Designing a minibinder against the ATP synthase epsilon chain

The target is the ATP synthase epsilon chain from unclassified Elusimicrobiota.

Target sequence: MKKIKLTVLTPDRTLLSSKETESITIPAFEGEMGILPGHAPYIVQLKEGILRYKAGGKEDFMAIFWGFARIKGDEVTVLTEMGELVKEINEEKARQEYQRAKDAMNMKGADLDLDSAQASIKKAIVRIKVAELRRKRNI

Starting binder: MRDFMDDFPDELDEITKEFRKVVKDFKRKGVKFSKEAKRIIRDIRIMLSFLKKIVKNSKTKDEENKKEYRDVVKELLEDIRELFRELRKR

Folding the sequences together gives this model.
Amino acid sequence: MKKIKLTVLTPDRTLLSSKETESITIPAFEGEMGILPGHAPYIVQLKEGILRYKAGGKEDFMAIFWGFARIKGDEVTVLTEMGELVKEINEEKARQEYQRAKDAMNMKGADLDLDSAQASIKKAIVRIKVAELRRKRNI
Amino acid sequence: MRDFMDDFPDELDEITKEFRKVVKDFKRKGVKFSKEAKRIIRDIRIMLSFLKKIVKNSKTKDEENKKEYRDVVKELLEDIRELFRELRKR
Repeated sequence: MKKIKLTVLTPDRTLLSSKETESITIPAFEGEMGILPGHAPYIVQLKEGILRYKAGGKEDFMAIFWGFARIKGDEVTVLTEMGELVKEINEEKARQEYQRAKDAMNMKGADLDLDSAQASIKKAIVRIKVAELRRKRNI
Repeated sequence: MRDFMDDFPDELDEITKEFRKVVKDFKRKGVKFSKEAKRIIRDIRIMLSFLKKIVKNSKTKDEENKKEYRDVVKELLEDIRELFRELRKR
């Protein structure tokens, strides 16, 4: 059975390097997208969401906060502005960030960057979801 | 012998200028971009933006990570040039 090599990079650090995986699901703009071996080369734009992969029979995941995937043969490279491993996410902090951003959106509009507040809410939702998945899977 | 990453900033500048010229030429001619052409332009912009950030952070990587970034950079530049060719077929 063919494996897919997964690499996940930010501009300044490697989150995952040539990890052999059995399956990969990426948070594409159209929705979650599964990647199969032997796909023709293509670029997929990513939104904020959860990258999932199965390696050694075990599912793992990380948070992705914008980026793209380059898919060629049996190699997938994910390039993201900000990616977070499951172990790096603090659920309590993410819930606090959600509440702060939500409160900011309810404040005076003229003194606030509403686009920044909306972006913070999206990031917090992804982090909270990853933390919930970690609790269910006891990771 | 020079590492590819030493010459990468210059190549990135040239490919960025080429991209701007291609888009400007299309706009000057009044050509409406198809959905496929708009997607190609968006993809090139995304990749160029990421490559510029890699250049900004390039000096601090250890040798193994540096090789991985070199390989990714080379592959992305080749992809961008192929996308230029696809765009120009319009």

All structures and effects here are computational: a prediction, not an assay, decides each outcome.

Problem: The first step applies D43L+F50Y+V73I to the starting binder. Its Asp43 touches target Ile43, Phe50 rests on target Thr10, Pro11, Phe68, Leu79 and Thr80, and Val73 has no steady contact. What happens?

Solution: Predicted affinity increases, and this design becomes the template for further mutations. Leu43 packs against target Ile43 and Gln45, Tyr50 adds hydrogen bonds to the backbone of target Leu9 and Thr10, and Ile73 stays uninvolved. Removing a charge beside a nonpolar side chain plausibly helps, though no mutation is isolated.

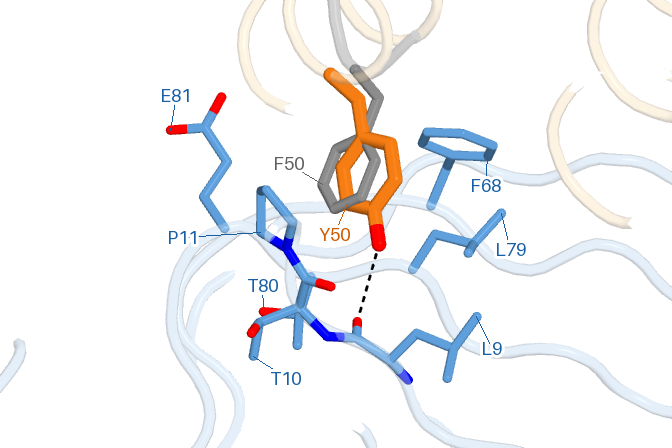
F50Y among target Leu9, Thr10, Pro11 and Phe68, with the old side chain gray, the new one orange and target residues blue. In every panel, a dashed line is a polar contact in that particular model; the description keeps to bonds found in a majority of the models.

Problem: The template's Leu43 and Met47 cover target Ile43, while Tyr50 lies between target Pro11 and Phe68. How does L43H+M47H+Y50D fare?

Solution: It falls far behind in the prediction, with no reliable binding arrangement. Polar and charged groups are probably poor partners for this greasy surface.

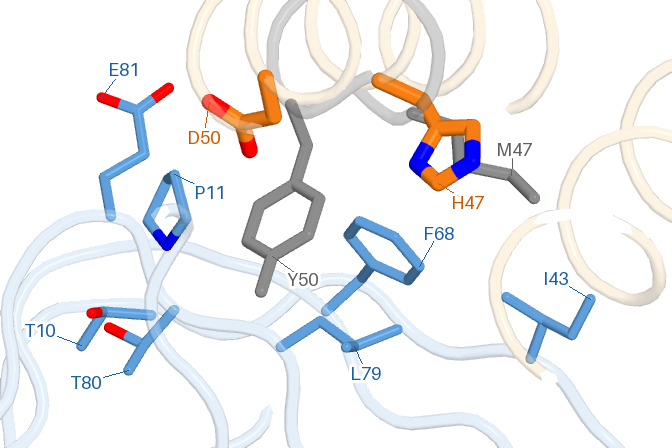
Y50D and M47H overlaid on the template's pose, near target Pro11, Ile43 and Phe68.

Problem: Binder Met47 contacts target Ile43 and Phe68, Asn57 touches target Asp12, and Glu75 forms a salt bridge with target Arg70. What does M47Q+N57Y+E75Q do?

Solution: Predicted affinity decreases sharply, and the binder shifts. Gln47 leaves target Phe68 and hydrogen-bonds to the backbone of target Pro41, Tyr57 only grazes target Glu81, and Gln75 keeps a hydrogen bond to Arg70. These bonds may not repay the lost packing and charge pairing.

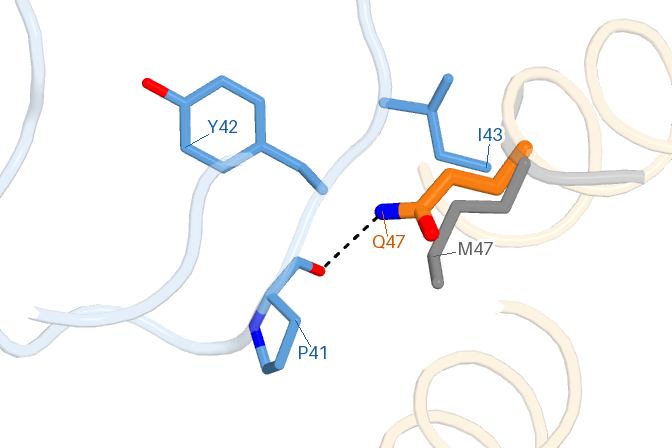
M47Q near target Pro41, Tyr42 and Ile43, with the old binder overlaid on the new pose.

Problem: Consider R39N+L43Y+I54T. Binder Arg39 brushes target Ile43, Leu43 meets target Ile43 and Gln45, and Ile54 rests on target Pro11. Which way does the prediction move?

Solution: The variant underperforms badly in silico and sits differently. Tyr43 trades target Ile43 for Val44, Asn39 skims target Glu30, and Thr54 stays on Pro11. The ring may fit poorly where leucine lay.

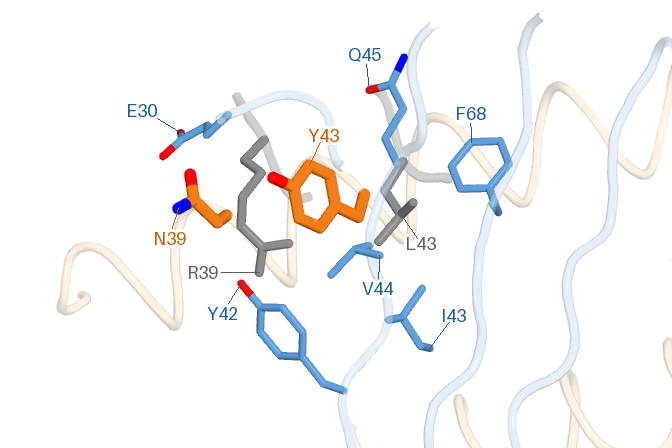
L43Y and R39N near target Glu30, Ile43, Val44 and Gln45.

Problem: Binder Glu68 hydrogen-bonds to target Thr14 and Ser17, Tyr69 to the backbone of target Thr10 and Arg13, and Glu75 pairs with target Arg70. What follows from E68K+Y69F+E75D?

Solution: Predicted affinity decreases. In a shifted pose, Lys68 packs on target Leu9, Phe69 on target Thr10, Pro11 and Leu79, and Asp75 on Arg70. All three lose their polar bonds, which together may explain the decline.

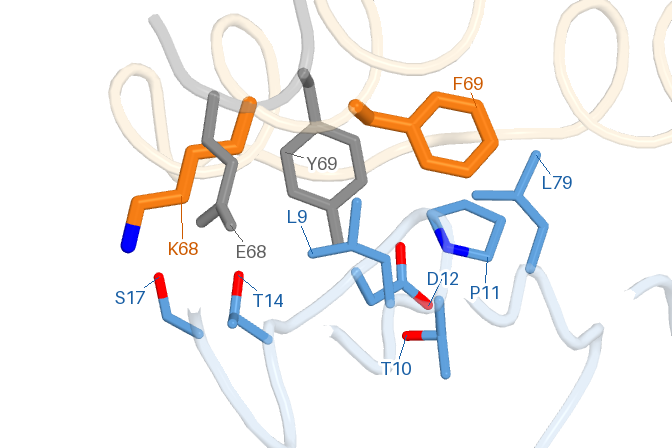
Y69F and E68K near target Leu9, Thr10, Pro11, Thr14 and Ser17.

Problem: The next step is L43F+Y50L+L76R. Binder Leu43 touches target Ile43 and Gln45, while Tyr50 and Leu76 share target Phe68 and Leu79. How does it compare?

Solution: It comes out behind in the prediction. Phe43 keeps both partners, but Leu50 gives up target Leu9, Thr10 and Pro11, and Arg76 lands beside target Arg70. The missing ring and repulsion between the arginines are both plausible costs.

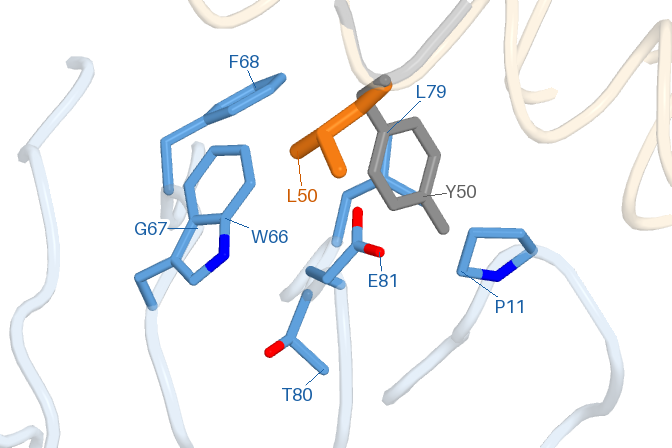
Y50L near target Pro11, Trp66, Phe68, Leu79 and Glu81.

Problem: Binder Ile46, Met47 and Leu76 all touch target Phe68. What is the effect of I46V+M47L+L76V, which keeps them nonpolar?

Solution: Predicted affinity decreases steeply. Val46 moves to target Trp66, Leu47 keeps Phe68 but loses target Ile43, and Val76 hardly reaches target Leu79. Shape seems to matter as well as greasiness, and methionine's flexible reach may be hard to replace.

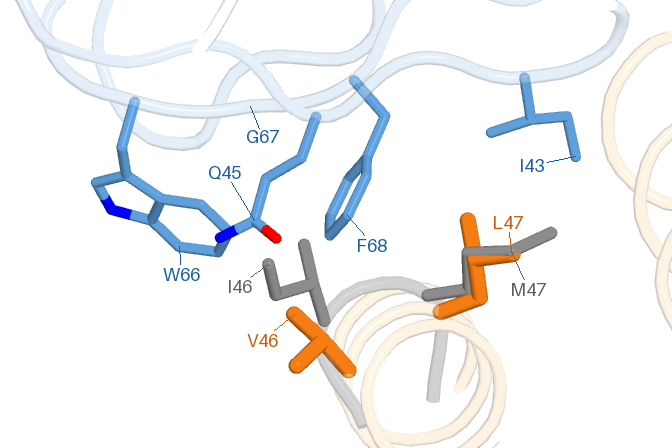
I46V and M47L near target Ile43, Gln45, Trp66 and Phe68.

Problem: Binder Arg42 hydrogen-bonds to target Gln45, Lys53 forms a salt bridge with target Glu81, and Asn57 touches target Asp12. Where does R42S+K53Y+N57G land?

Solution: It underperforms the template in silico. Ser42 retains the hydrogen bond, Tyr53 packs on target Pro11 and Glu81 without a charge to offer, and Gly57 loses contact. Besides the lost salt bridge, glycine may loosen the helix.

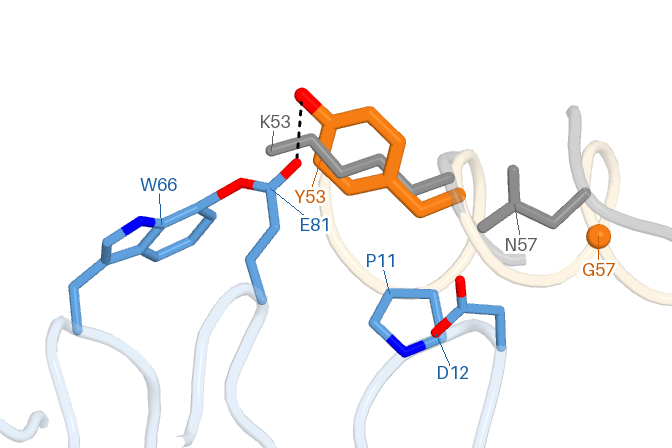
K53Y and N57G near target Pro11, Asp12 and Glu81.

Problem: Binder Leu43 contacts target Ile43 and Gln45, Glu68 bonds to target Thr14 and Ser17, and Leu76 contacts target Phe68 and Leu79. What about L43K+E68K+L76M?

Solution: The prediction puts it far behind. Lys43 has no steady partner, Lys68 keeps the Ser17 bond but not the Thr14 one, and Met76 swaps Leu79 for target Ile43. The binder shifts, perhaps because a charge now replaces leucine's packing.

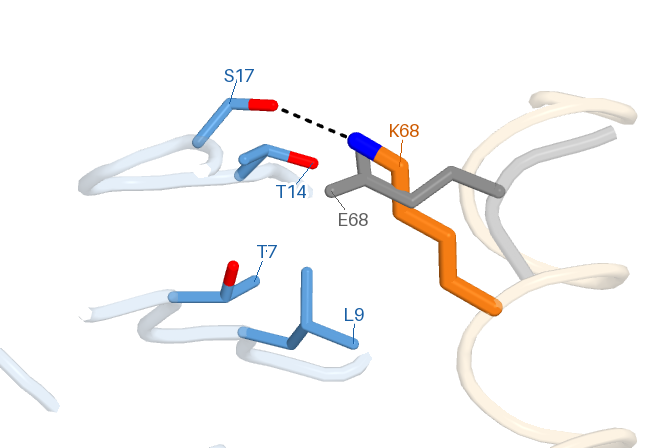
E68K near target Leu9, Thr14 and Ser17.

Problem: Binder Lys61 bonds to the backbone of target Pro11, Leu76 lies on target Phe68 and Leu79, and Asp79 pairs with target Arg70. How does K61R+L76W+D79R perform?

Solution: It underperforms severely in silico, and no trustworthy pose emerges. Tryptophan may crowd the interface, and Arg79 would face the like charge of target Arg70.

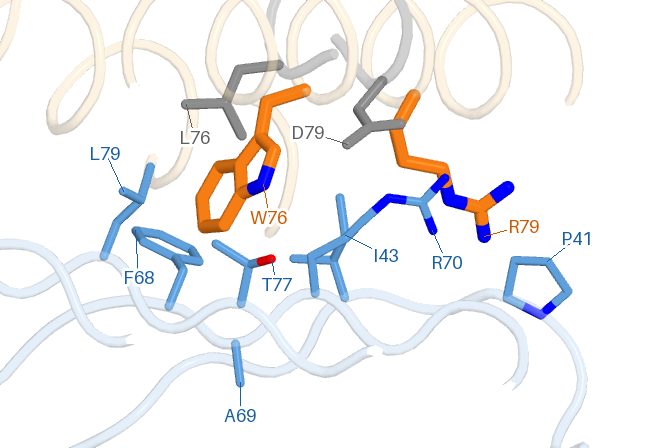
L76W and D79R near target Ile43, Phe68, Arg70 and Leu79.

Problem: Take I46D+I54A+E75A. Binder Ile46 packs against target Gln45 and Phe68, Ile54 against target Pro11, and Glu75 pairs with target Arg70. What is the result?

Solution: Predicted affinity decreases as the binder shifts. Asp46 and Ala54 only graze their former partners, while Ala75 touches Arg70 without a salt bridge. Thinner packing and the lost charge pair probably both contribute.

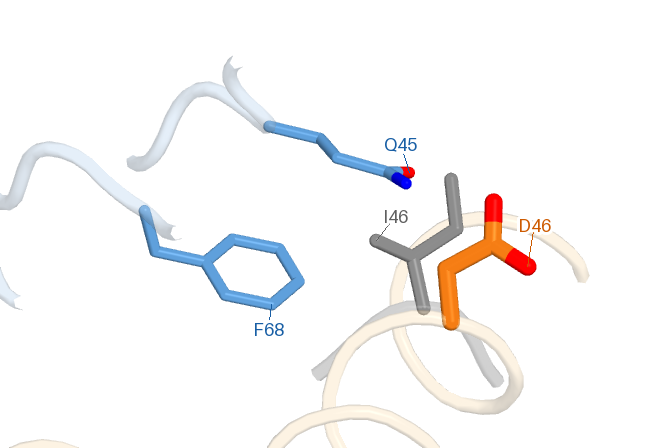
I46D near target Gln45 and Phe68, with the old binder overlaid on the new pose.

Problem: Binder Arg42 bonds to target Gln45, Tyr50 spans target Pro11, Phe68 and Leu79, and Glu75 pairs with target Arg70. What does R42K+Y50R+E75G bring?

Solution: The variant comes out far behind in the prediction. In its altered pose, Lys42 loses contact, Arg50 packs only on target Trp66 and Phe68, and Gly75 scarcely meets Arg70. A flexible, charged chain is probably a poor substitute for the ring.

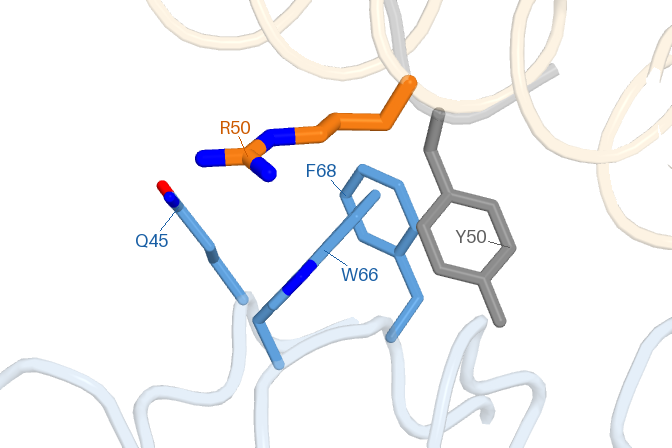
Y50R near target Trp66 and Phe68, with the old binder overlaid on the new pose.

Problem: Binder Ser49 brushes target Glu81, while Tyr50 and Tyr69 both pack on target Thr10 and Pro11. How does S49R+Y50S+Y69S turn out?

Solution: Predicted affinity decreases. Arg49 still only brushes Glu81, Ser50 skims target Phe68 and Glu81, and Ser69 has no steady contact. Serines are likely too small to cover the surface the rings leave.

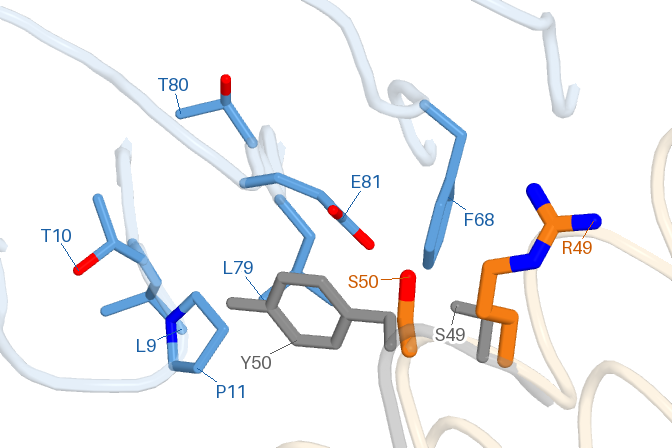
Y50S and S49R near target Pro11, Phe68, Leu79 and Glu81.

Problem: This step tries F19Y+I46V+E75D. Binder Phe19 has no steady target contact, Ile46 touches target Gln45 and Phe68, and Glu75 pairs with target Arg70. What happens?

Solution: Predicted affinity is essentially unchanged, and the template stays. Tyr19 remains uninvolved, Val46 packs on target Gln45 and Gly67, and Asp75 preserves the salt bridge. Valine and aspartate appear tolerable here, so the earlier losses involving them probably depended on the accompanying mutations.

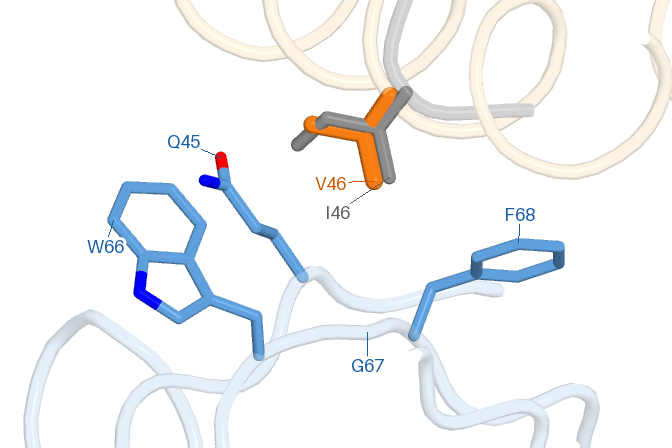
I46V near target Gln45, Gly67 and Phe68.

Problem: Binder Leu43 meets target Ile43 and Gln45, Glu75 pairs with target Arg70, and Leu76 meets target Phe68 and Leu79. What comes of L43Q+E75A+L76M?

Solution: It underperforms by a wide margin in silico. Met76 keeps both partners, but Gln43 and Ala75 hardly touch the target, and the binder shifts. The lost leucine packing at 43 and the missing salt bridge are the likelier causes.

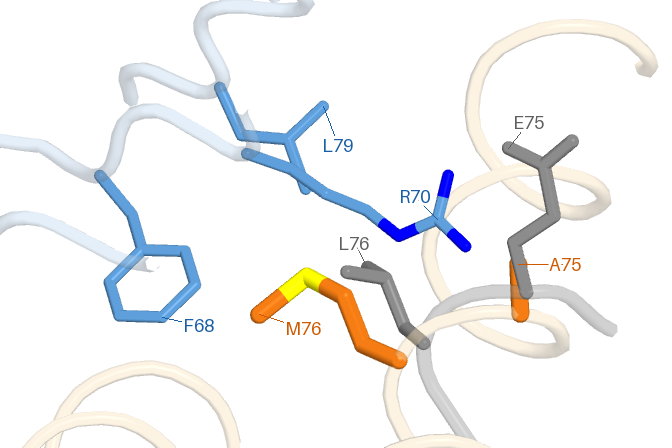
L76M and E75A near target Phe68, Arg70 and Leu79.

Problem: Binder Lys61 bonds to the backbone of target Pro11, Glu68 to target Thr14 and Ser17, and Asp79 pairs with target Arg70. How does K61E+E68R+D79S compare?

Solution: The prediction places it behind the template. Glu61 loses contact, Arg68 bonds to Thr14 and packs on target Arg13, and Ser79 offers Arg70 only a hydrogen bond. Charge may explain this, since Glu61 brings an acid toward the loop carrying target Asp12 and Arg68 sits by another arginine.

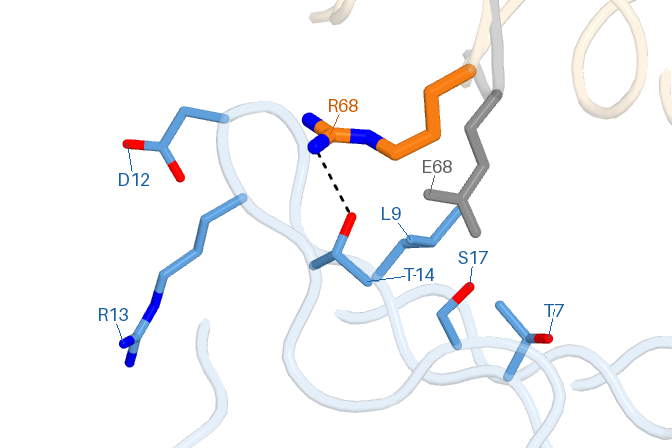
E68R near target Arg13, Thr14 and Ser17.

Problem: Binder Ile46 touches target Gln45 and Phe68, Tyr50 bonds to the backbone of target Leu9 and Thr10, and Glu68 to target Thr14 and Ser17. What does I46V+Y50F+E68D do?

Solution: It draws level in silico, so the template is kept. Val46 keeps both partners and adds target Gly67, Phe50 retains the ring's packing without its hydrogen bonds, and Asp68 just grazes Thr14. The ring at 50 evidently matters more than its hydroxyl, hinting that D43L supplies much of the first step's gain.

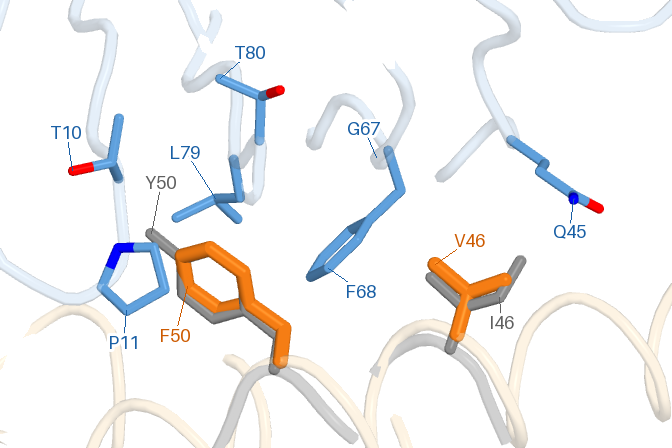
Y50F and I46V near target Thr10, Pro11, Gln45, Phe68 and Leu79.

Problem: Binder Ile46 rests on target Gln45 and Phe68, Ile54 on target Pro11, and Leu76 on target Phe68 and Leu79. Where does I46V+I54V+L76S land?

Solution: It outperforms the template in silico and replaces it. Val46 packs on target Gln45 and Gly67, Val54 stays on Pro11, and Ser76 hydrogen-bonds to target Arg70, while Tyr50 gains contact with target Glu81. As I46V appears in two neutral steps, the gain more likely involves the other two mutations. Serine may give Arg70 a polar partner without crowding it.

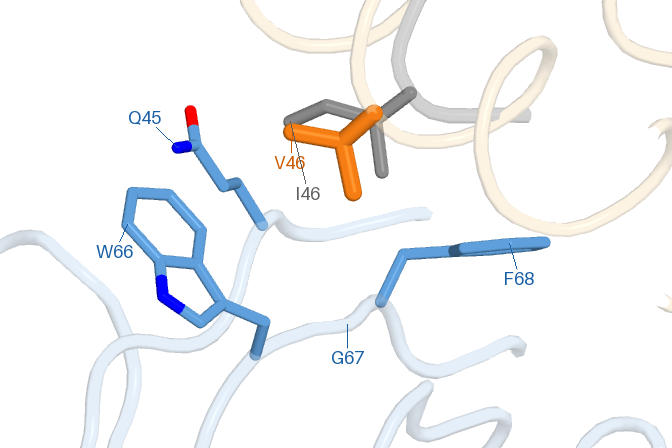
I46V near target Gln45, Gly67 and Phe68.

Problem: In the new template, Arg39 brushes target Ile43, Tyr69 packs and bonds along target Leu9, Thr10, Pro11 and Arg13, and Val72 touches target Leu79. How does R39K+Y69N+V72A fare?

Solution: Predicted affinity holds about steady, and the mutations are not kept. Lys39 forms a salt bridge with target Glu30, Asn69 keeps the backbone bond to Thr10, and Ala72 makes only glancing contact. Binder Asn65 adds backbone bonds to Thr10 and Arg13, so new polar contacts may offset the lost packing.

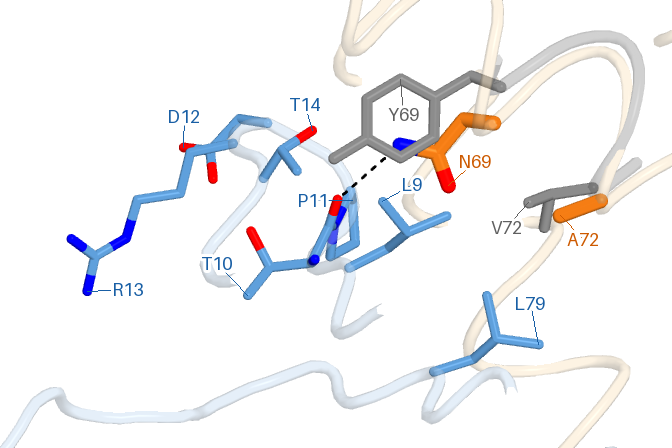
Y69N and V72A near target Leu9, Thr10, Pro11, Arg13 and Leu79.

The best design overall carries D43L+I46V+F50Y+I54V+V73I+L76S. It comes out far ahead of the starting binder in the prediction, with a confidently modelled interface.

Final binder: MRDFMDDFPDELDEITKEFRKVVKDFKRKGVKFSKEAKRIIRLIRVMLSYLKKVVKNSKTKDEENKKEYRDVIKESLEDIRELFRELRKR

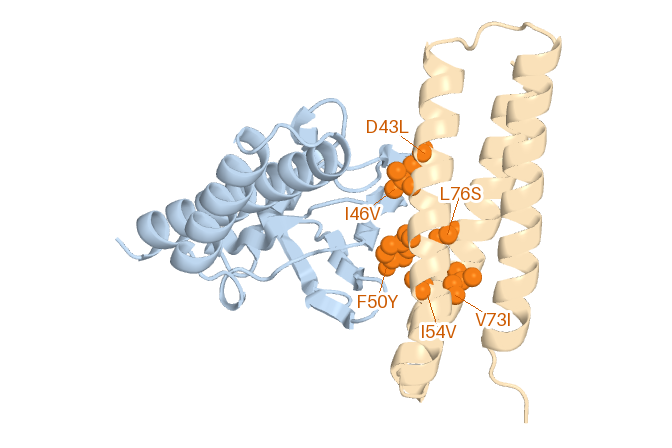
The final complex, with the target pale blue, the binder pale orange and side chains that differ from the start as orange spheres.

The predictions favor a binder that lays two helices across the target's nonpolar patch of Pro11, Ile43, Phe68 and Leu79. Binder position 50 wants an aromatic ring, either tyrosine or phenylalanine. Leucine at 43 and methionine at 47 suit target Ile43, while valine is enough at 46 and 54.

Around that core, the predictions favor binder Lys53 opposite target Glu81, and acids at binder 75 and 79 with a small serine at 76 facing target Arg70. Binder 69 does best when it hydrogen-bonds to the backbone of target Thr10, as tyrosine or, with supporting contacts, asparagine. An acid suits binder 68.

They disfavor charged or strongly polar side chains at binder 43, 46, 47 and 50, tryptophan at 76, and positive charges at 68, 76 or 79. Because every step changes several residues together, these preferences are inferences from patterns across the steps.